Changing a nanobody against an archaeal nucleotide hydrolase

The target is an archaeal putative 2'-deoxynucleoside 5'-phosphate N-hydrolase 1, possibly just one domain of it: MKVFFAGSIRGGRQLISTYEYIIRFLEAHNYMIISEHVALQDLERIEAKMTEQAIFKKDTTWIEESDCVIAEVTVPSTGVGYEICHAVNHQKPVLCVYEEGAKVSAMVLGNTSKYIIARSYSNKQQLEEILLDFLGKNSRM

The starting binder is a nanobody, numbered sequentially along its chain: DVQLQESGGGLVQAGGSLRLSCAASGSSVDDYAIGWWRQAPGKEREFVARIDPDGSTFLADSVKGRFTISIDSAENTLALQMNRLKPEDTAVYYCFARRYGLYWGQGTQVTVSS

Predicted starting complex, target first:
Amino acid sequence: MKVFFAGSIRGGRQLISTYEYIIRFLEAHNYMIISEHVALQDLERIEAKMTEQAIFKKDTTWIEESDCVIAEVTVPSTGVGYEICHAVNHQKPVLCVYEEGAKVSAMVLGNTSKYIIARSYSNKQQLEEILLDFLGKNSRM
Amino acid sequence: DVQLQESGGGLVQAGGSLRLSCAASGSSVDDYAIGWWRQAPGKEREFVARIDPDGSTFLADSVKGRFTISIDSAENTLALQMNRLKPEDTAVYYCFARRYGLYWGQGTQVTVSS
């Protein structure tokens, strides 16, 4: 089962440890991550060597090849918002997770698509339970 | 980007040891999260081990204490030392690299006889 992971890469890189935690948890449960780039410390240098068109094509192709999307939406991001929408348009289940109390966009929390689930977490135990519940429901895809 | 070639697979008796190697070309292994997945016949792929660019290592619970992952930066290679092998370790072992996308080797067969 292949998972596309999305998270803010601009003003939200301070959540890097949370992103890495999610990626490690998914690996420990044998879920393959096809897009972990948001956790890379040198992502800005990597993407500076690519055209914007190449970045867009690669990211959208990865979403299309995935079985589902997990997005960390605590910190607002235009890129993550687009990736969520692209996934929904390709009928990919999307789990949006965010820290309890975060000001999350109405485009996520108010979205009534059957492909989107939004869940808040207050600690790592709750985050793990949310991840397993989502992935268990979609493991047969 | 990076090309990966595994070697070192083969047949080994239970309790034995085997060392897998993954040669990388096109890029330095030091720039990637690099590691191993495996796939037994009729089963889903299973995570085995990973080294991140900062040197941190992560191993699956099923192989902790038996397998060791390492990088040789001078040879641009990744190694998996597998000790105390069990029949359930029988699988095709794939080297992978992850930085901005996934890159896979062709796989090497490991067969552990009882």

Every structure here is a computed model, and every verdict on binding is a prediction drawn from such models, not a measurement.

Say we change the binder's arginine 50 to asparagine and arginine 99 to lysine. Does the model predict a gain, a loss or no real change in binding? A loss. Asn50 removes a positive charge from CDR2, while Lys99 keeps one in CDR3. Neither the starting design nor the mutant docks reliably, so contacts cannot explain the result. The starting design remains the parent.

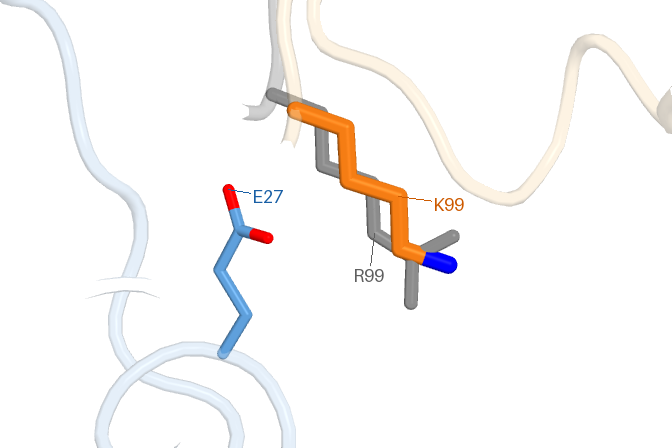
Arginine 99 to lysine near target Glu27, with the old binder laid onto the new pose, the old side chain gray, the new one orange and target residues blue. Here and below, any dashes link polar atoms that lie close in one sampled model; the discussion ignores those that don't recur across predictions.

If phenylalanine 58 to lysine and arginine 99 to tyrosine go into the binder, is the modelled complex more or less stable? Less stable. CDR2 trades a ring for a charge and CDR3 does the reverse. The placement on the target is still uncertain, and both changes are dropped.

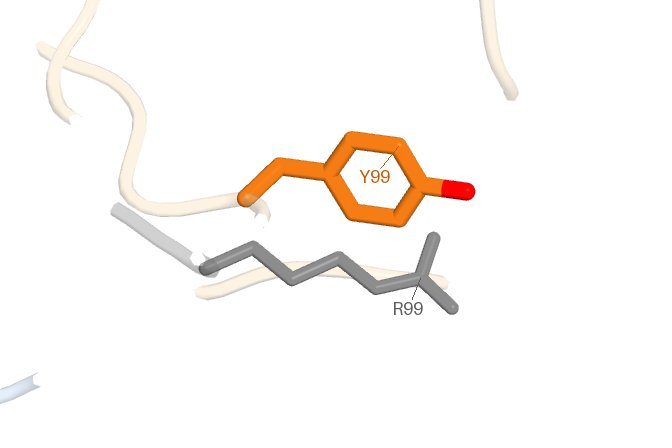
Arginine 99 to tyrosine, with the old binder laid onto the new pose and no target residue near enough to draw.

Is the mutant with arginine 50 to glycine and tyrosine 100 to leucine predicted to bind more tightly than the parent? No, less tightly. It loses a whole side chain in CDR2 and an aromatic ring in CDR3. With no dependable pose, neither change can be singled out, and the parent stands.

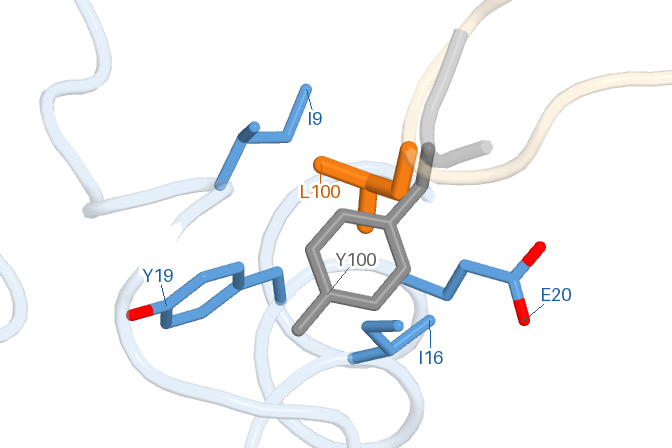
Tyrosine 100 to leucine near target Ile9, Ile16, Tyr19 and Glu20, with the old binder laid onto the new pose.

Could you tell me whether arginine 99 to asparagine plus tyrosine 100 to glutamine gains or loses predicted affinity? It loses affinity. Two large CDR3 side chains become smaller, neutral amides. These can form hydrogen bonds, but the model finds no settled site for the binder, and they are discarded.

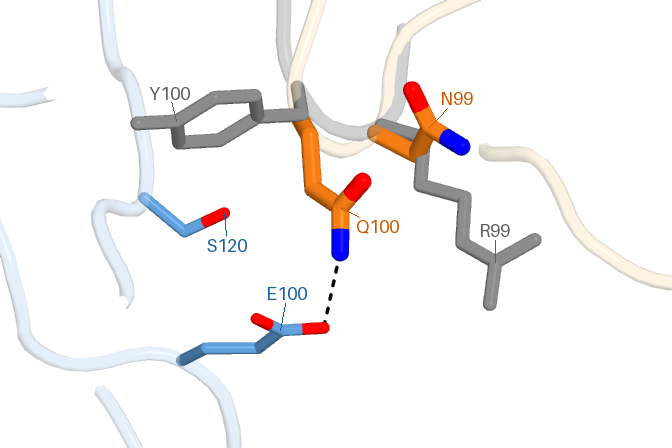
Arginine 99 to asparagine and tyrosine 100 to glutamine near target Glu100 and Ser120, with the old binder laid onto the new pose.

Suppose we make arginine 50 to lysine and phenylalanine 58 to serine. Gain, loss or no real change in predicted binding? A loss. CDR2 keeps its positive charge but gives up a hydrophobic ring. Docking remains too uncertain to show why this hurts, and the parent is retained.

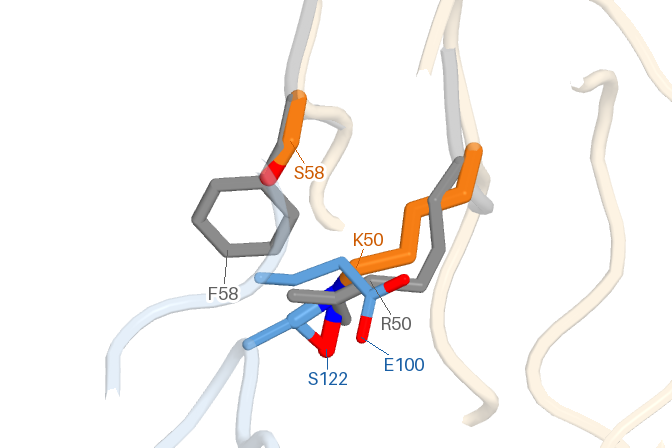
Arginine 50 to lysine and phenylalanine 58 to serine near target Glu100 and Ser122, with the old binder laid onto the new pose.

With alanine 33 to glycine and arginine 50 to glycine, is the complex expected to be more or less stable? Less stable. Glycines in CDR1 and CDR2 may loosen the loops, although there is no trustworthy interface to confirm this. Neither is kept.

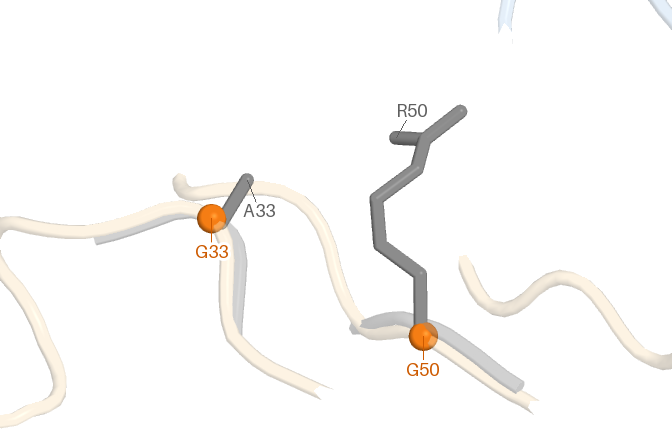
Alanine 33 to glycine and arginine 50 to glycine, with the old binder laid onto the new pose and no target residue within drawing range.

Does the model have the mutant with arginine 98 to leucine and tyrosine 100 to phenylalanine binding more tightly than the parent? No, less tightly. CDR3 sheds a charge and a hydroxyl, becoming more hydrophobic without finding a convincing place on the target. The parent is unchanged.

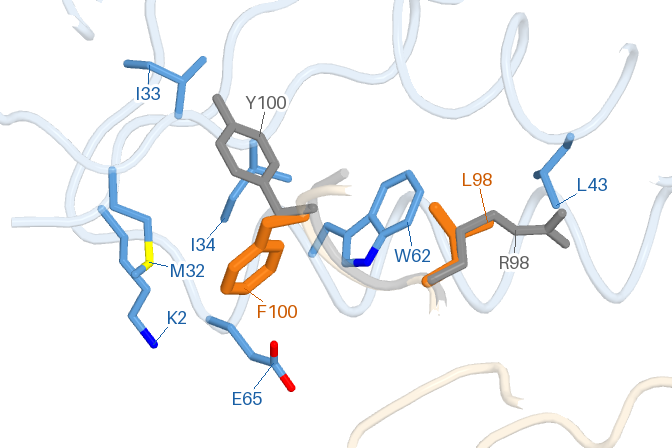
Arginine 98 to leucine and tyrosine 100 to phenylalanine near target Met32, Ile33, Ile34 and Trp62, with the old binder laid onto the new pose.

Is predicted affinity gained or lost with serine 56 to asparagine, phenylalanine 58 to leucine and glycine 101 to serine? It is lost. The first two changes reshape CDR2, and the third restricts the CDR3 backbone. The pose is again unresolved, leaving the cause open, and all three are set aside.

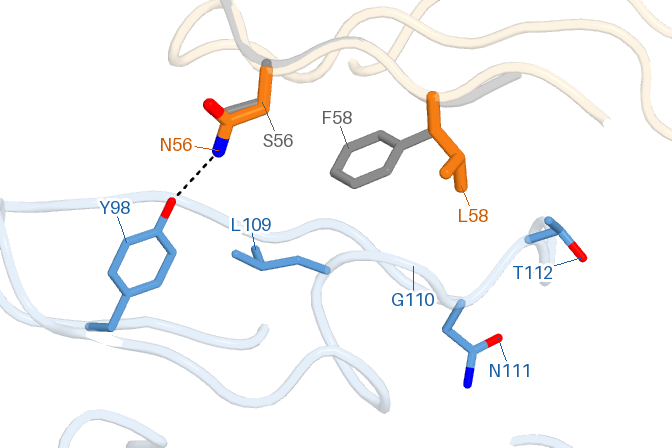
Serine 56 to asparagine and phenylalanine 58 to leucine near target Tyr98 and Leu109 to Thr112, with the old binder laid onto the new pose.

Say we engineer aspartate 31 to tyrosine and tyrosine 100 to leucine. Is a gain, a loss or no real change in binding predicted? A large gain. The binder now takes up a well-defined position. In CDR1, Tyr31 rests against the target's Leu43 and Glu47. In CDR3, Leu100 nestles among the target's His37, Glu44, Ile55 and Lys58, and its backbone hydrogen bonds to target Trp62.

Both new side chains offer nonpolar surface, which plausibly suits these helical parts of the target, since even glutamate and lysine have hydrocarbon stems. Yet Leu100 earlier failed alongside Gly50, so it does not guarantee a gain, and the credit stays with the pair. This mutant becomes the parent.

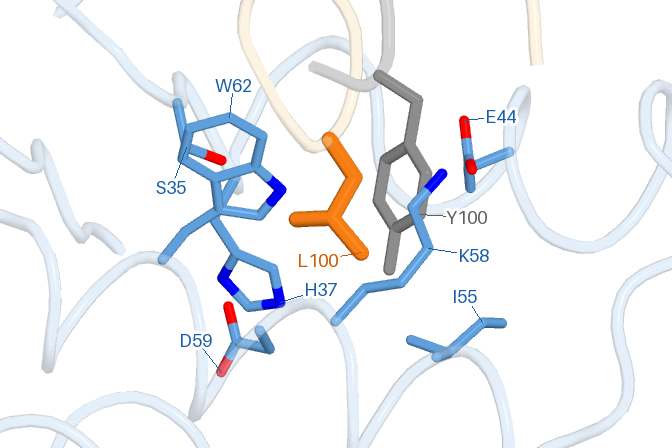
Tyrosine 100 to leucine among target Ser35, His37, Glu44, Ile55, Lys58, Asp59 and Trp62.

If leucine 100 to tyrosine and leucine 102 to histidine go into the binder, is the modelled complex more or less stable? Much less stable. In the parent, Leu100 occupies the site by target His37 and Ile55, while Leu102 lies against target Ile34 and pairs with it backbone to backbone. The mutant no longer docks reliably. A polar histidine may be a poor neighbor for isoleucine, but the two changes are not separated here. Both are dropped.

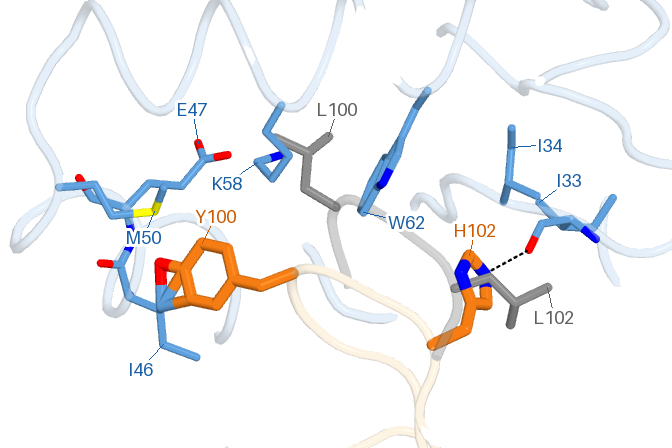
Leucine 100 to tyrosine and leucine 102 to histidine, with target Ile33, Ile34, Glu47, Met50, Lys58 and Trp62.

Is the mutant with aspartate 52 to serine, aspartate 54 to asparagine and leucine 100 to tyrosine predicted to bind more tightly than the parent? Yes, more tightly. Like the leucine, Tyr100 touches the target's His37 and Lys58 and keeps the backbone bond to Trp62. It exchanges contacts with target Glu44 and Ile55 for Glu47 and Met50, and hydrogen bonds to Glu47. In CDR2, position 52 makes no lasting contact before or after, whereas Asn54 newly meets target Gln41. The binder's Tyr31 also reaches target Ile46, and its Phe58 reaches target Glu27 and Ala28.

Removing two negative charges may help near a surface with several acidic residues, though no change is isolated. Tyrosine evidently can fit at 100, which casts suspicion on His102 in the previous mutant, with the caveat that CDR2 differs too. All three changes pass into the new parent.

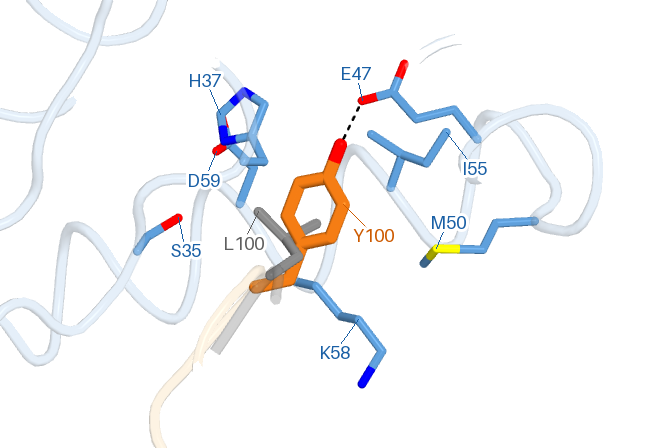
Leucine 100 to tyrosine among target Ser35, His37, Glu47, Met50, Ile55, Lys58 and Asp59.

Can you say whether arginine 50 to leucine, arginine 99 to lysine and glycine 101 to leucine together gain or lose predicted affinity? They lose a great deal. The parent's Arg50 forms salt bridges with target Glu20 and Glu27, despite lying near the like-charged target Arg24. Its Arg99 makes backbone bonds to target Ser35 and Glu36 and leans on His37, Leu40 and Ile46, while its Gly101 pairs with the backbone of target Ile34.

The mutant has no settled pose. Leucine cannot make the salt bridges at 50, and at 101 it may crowd a close backbone approach, but the blame cannot be divided. The parent stays.

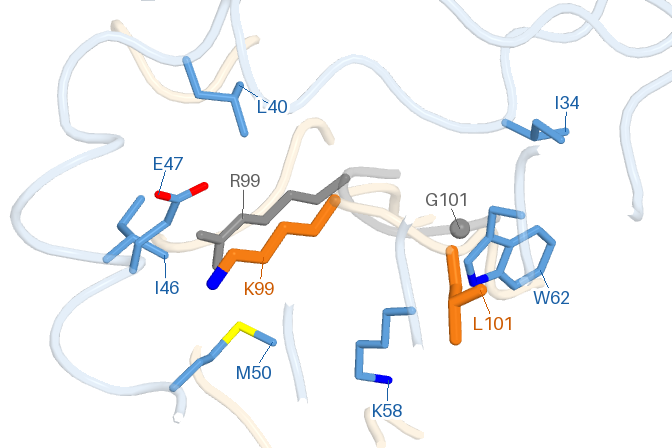
Arginine 99 to lysine and glycine 101 to leucine, laid onto the parent's pose near target Ile34, Leu40, Ile46, Lys58 and Trp62.

Suppose we introduce tyrosine 31 to phenylalanine and arginine 98 to tyrosine. Gain, loss or no real change in computed binding? A large loss. Tyr31 lies against target Ile46 and Lys49 and hydrogen bonds to the lysine, whereas Phe31, lacking the hydroxyl, only grazes Ile46. Arg98 forms salt bridges with target Glu27 and Glu36. Tyr98 keeps its contact with target Ile33 and bonds to that residue's backbone, but loses both bridges.

The binder also shifts. Its Asp30 gains a salt bridge to target Lys49, and its Tyr32 meets target Glu36 and Leu43. Meanwhile its Asp1, Pro53 and Asn54 let go of target Lys58, Leu40 and Gln41, respectively. The new contacts apparently cannot make up for the lost ones, and neither change is kept.

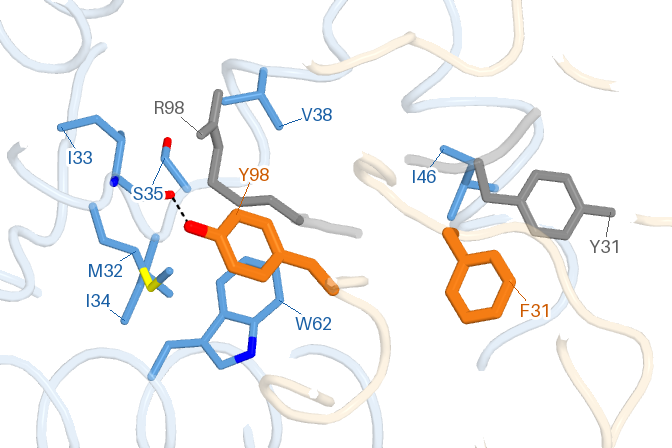
Tyrosine 31 to phenylalanine and arginine 98 to tyrosine, with target Met32 to Ser35, Val38, Ile46 and Trp62.

With arginine 98 to valine and tyrosine 103 to valine, is the predicted complex more or less stable? Far less stable. The mutant's placement becomes uncertain. A short, nonpolar valine can reproduce neither the salt bridges from Arg98 to target Glu27 and Glu36 nor the hydrogen bond from Tyr103 to target Lys58. Either loss could matter, and the parent keeps both residues.

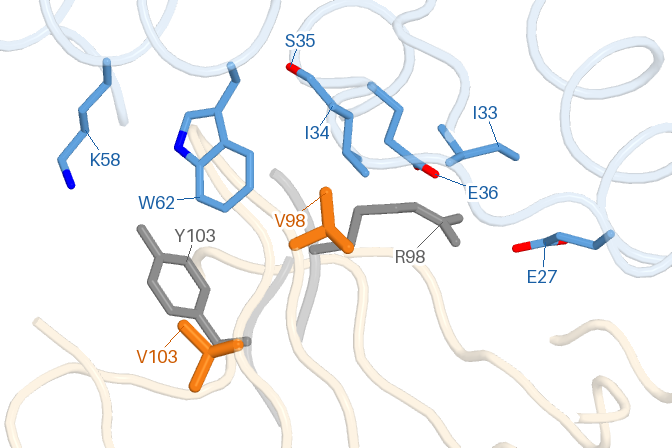
Arginine 98 to valine and tyrosine 103 to valine, laid onto the parent's pose near target Glu27, Ile33, Glu36, Lys58 and Trp62.

Is the mutant with tyrosine 31 to aspartate and arginine 99 to threonine expected to bind more tightly than the parent? Yes, more tightly. Asp31 still touches target Ile46 and Lys49, but replaces the tyrosine's hydrogen bond with salt bridges to target Arg45 and Lys49. The binder's neighboring Asp30 adds a backbone bond to that same arginine. Thr99 gives up the contact with target Ile46 but keeps those with His37 and Leu40, and it extends the backbone bonding from Ser35 and Glu36 to His37. The binder's Asn54 no longer packs against target Gln41.

An acid plausibly suits this basic stretch of helix, and threonine favors the extended backbone needed for pairing. Asp31 was also in the starting design, so its value probably depends on the rest of the binder. Both changes are carried forward, sharing the credit.

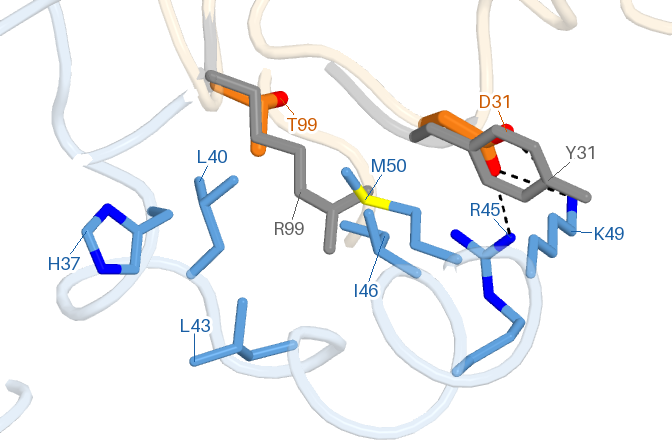
Tyrosine 31 to aspartate and arginine 99 to threonine, with target His37, Leu40, Leu43, Arg45, Ile46, Lys49 and Met50.

Could you tell me whether phenylalanine 58 to tyrosine plus arginine 98 to tryptophan gains or loses modelled affinity? It loses heavily. In the parent, Phe58 sits against the target helix at Arg24, Glu27 and Ala28, and Arg98 bridges target Glu27 and Glu36. The mutant lacks a dependable pose. The extra hydroxyl at 58 may fit poorly, but every uncharged replacement for Arg98 has appeared in a losing mutant, which makes the missing charge a likely contributor. Both changes are discarded.

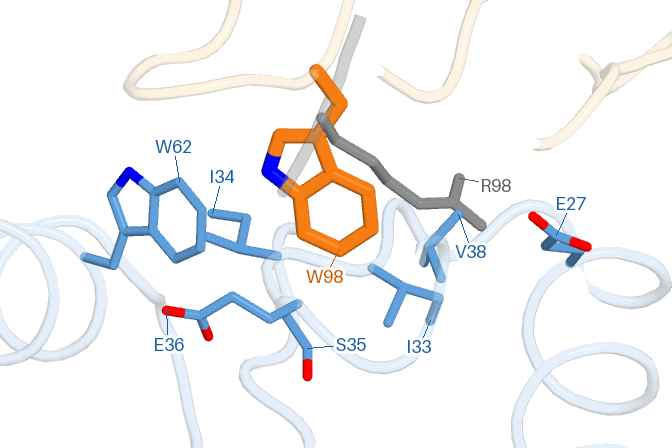
Arginine 98 to tryptophan near target Glu27, Ile33 to Glu36, Val38 and Trp62.

Say we make asparagine 54 to serine and threonine 57 to asparagine. Does the model predict a gain, a loss or no real change in binding? A large loss. The parent's Asn54 hydrogen bonds to target Gln41, but the shorter Ser54 merely brushes Gln41 and Asp42. Thr57 makes a backbone bond to target Arg24, while Asn57 holds no lasting contact, perhaps because the local backbone shape changes. CDR2 thus loses two polar links at once, and the parent is retained.

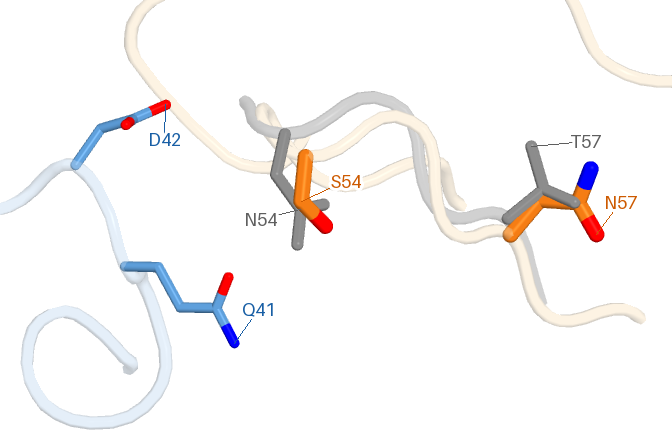
Asparagine 54 to serine and threonine 57 to asparagine, with target Gln41 and Asp42.

The best design overall is that parent, with a confidently modelled interface and far better predicted binding than the start. Positions 31 and 100 have returned to their original residues, so its only net changes are aspartate 52 to serine, aspartate 54 to asparagine and arginine 99 to threonine.

Its sequence is: DVQLQESGGGLVQAGGSLRLSCAASGSSVDDYAIGWWRQAPGKEREFVARISPNGSTFLADSVKGRFTISIDSAENTLALQMNRLKPEDTAVYYCFARTYGLYWGQGTQVTVSS

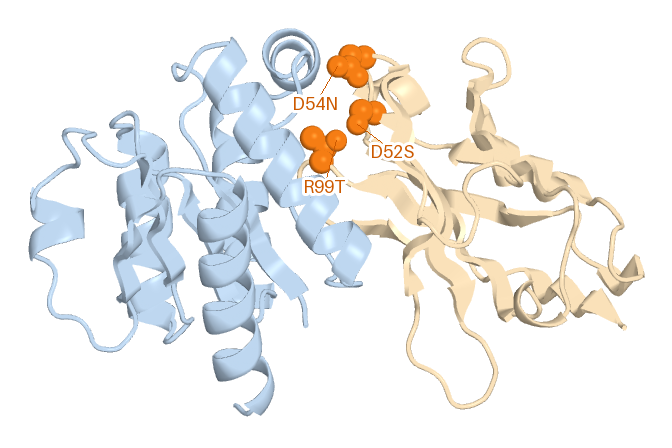
The whole final complex, with the target pale blue, the binder pale orange and the side chains that differ from the start as orange spheres.

What does this target want from a binder? The predictions favor a CDR3 that pairs its backbone with the target from Ile34 to His37, using a compact threonine at 99, glycine at 101 and a hydrophobic leucine at 102. Position 100 takes a sizeable side chain, here a tyrosine that packs between target His37, Met50, Ile55 and Lys58 and hydrogen bonds to Glu47. Around this core they favor matched charges: binder Arg50 and Arg98 facing target Glu20, Glu27 and Glu36, and binder Asp31 facing target Arg45 and Lys49.

The binder's Phe58 covers the target helix at Arg24 to Ala28, while its Asn54, Thr57 and Tyr103 supply hydrogen bonds and its Ser52 and Asn54 replace two CDR2 acids. In the framework, never varied here, Trp37, Arg45 and Trp104 gather on target Met32, Phe47 meets target Glu27, and Asp1 bridges to target Lys58. The predictions argue against replacing Arg50, Arg98 or Phe58, adding bulk at 101, putting histidine at 102 or stripping away those hydrogen bonds. Since the changes always came in groups, these preferences are inferences from combinations.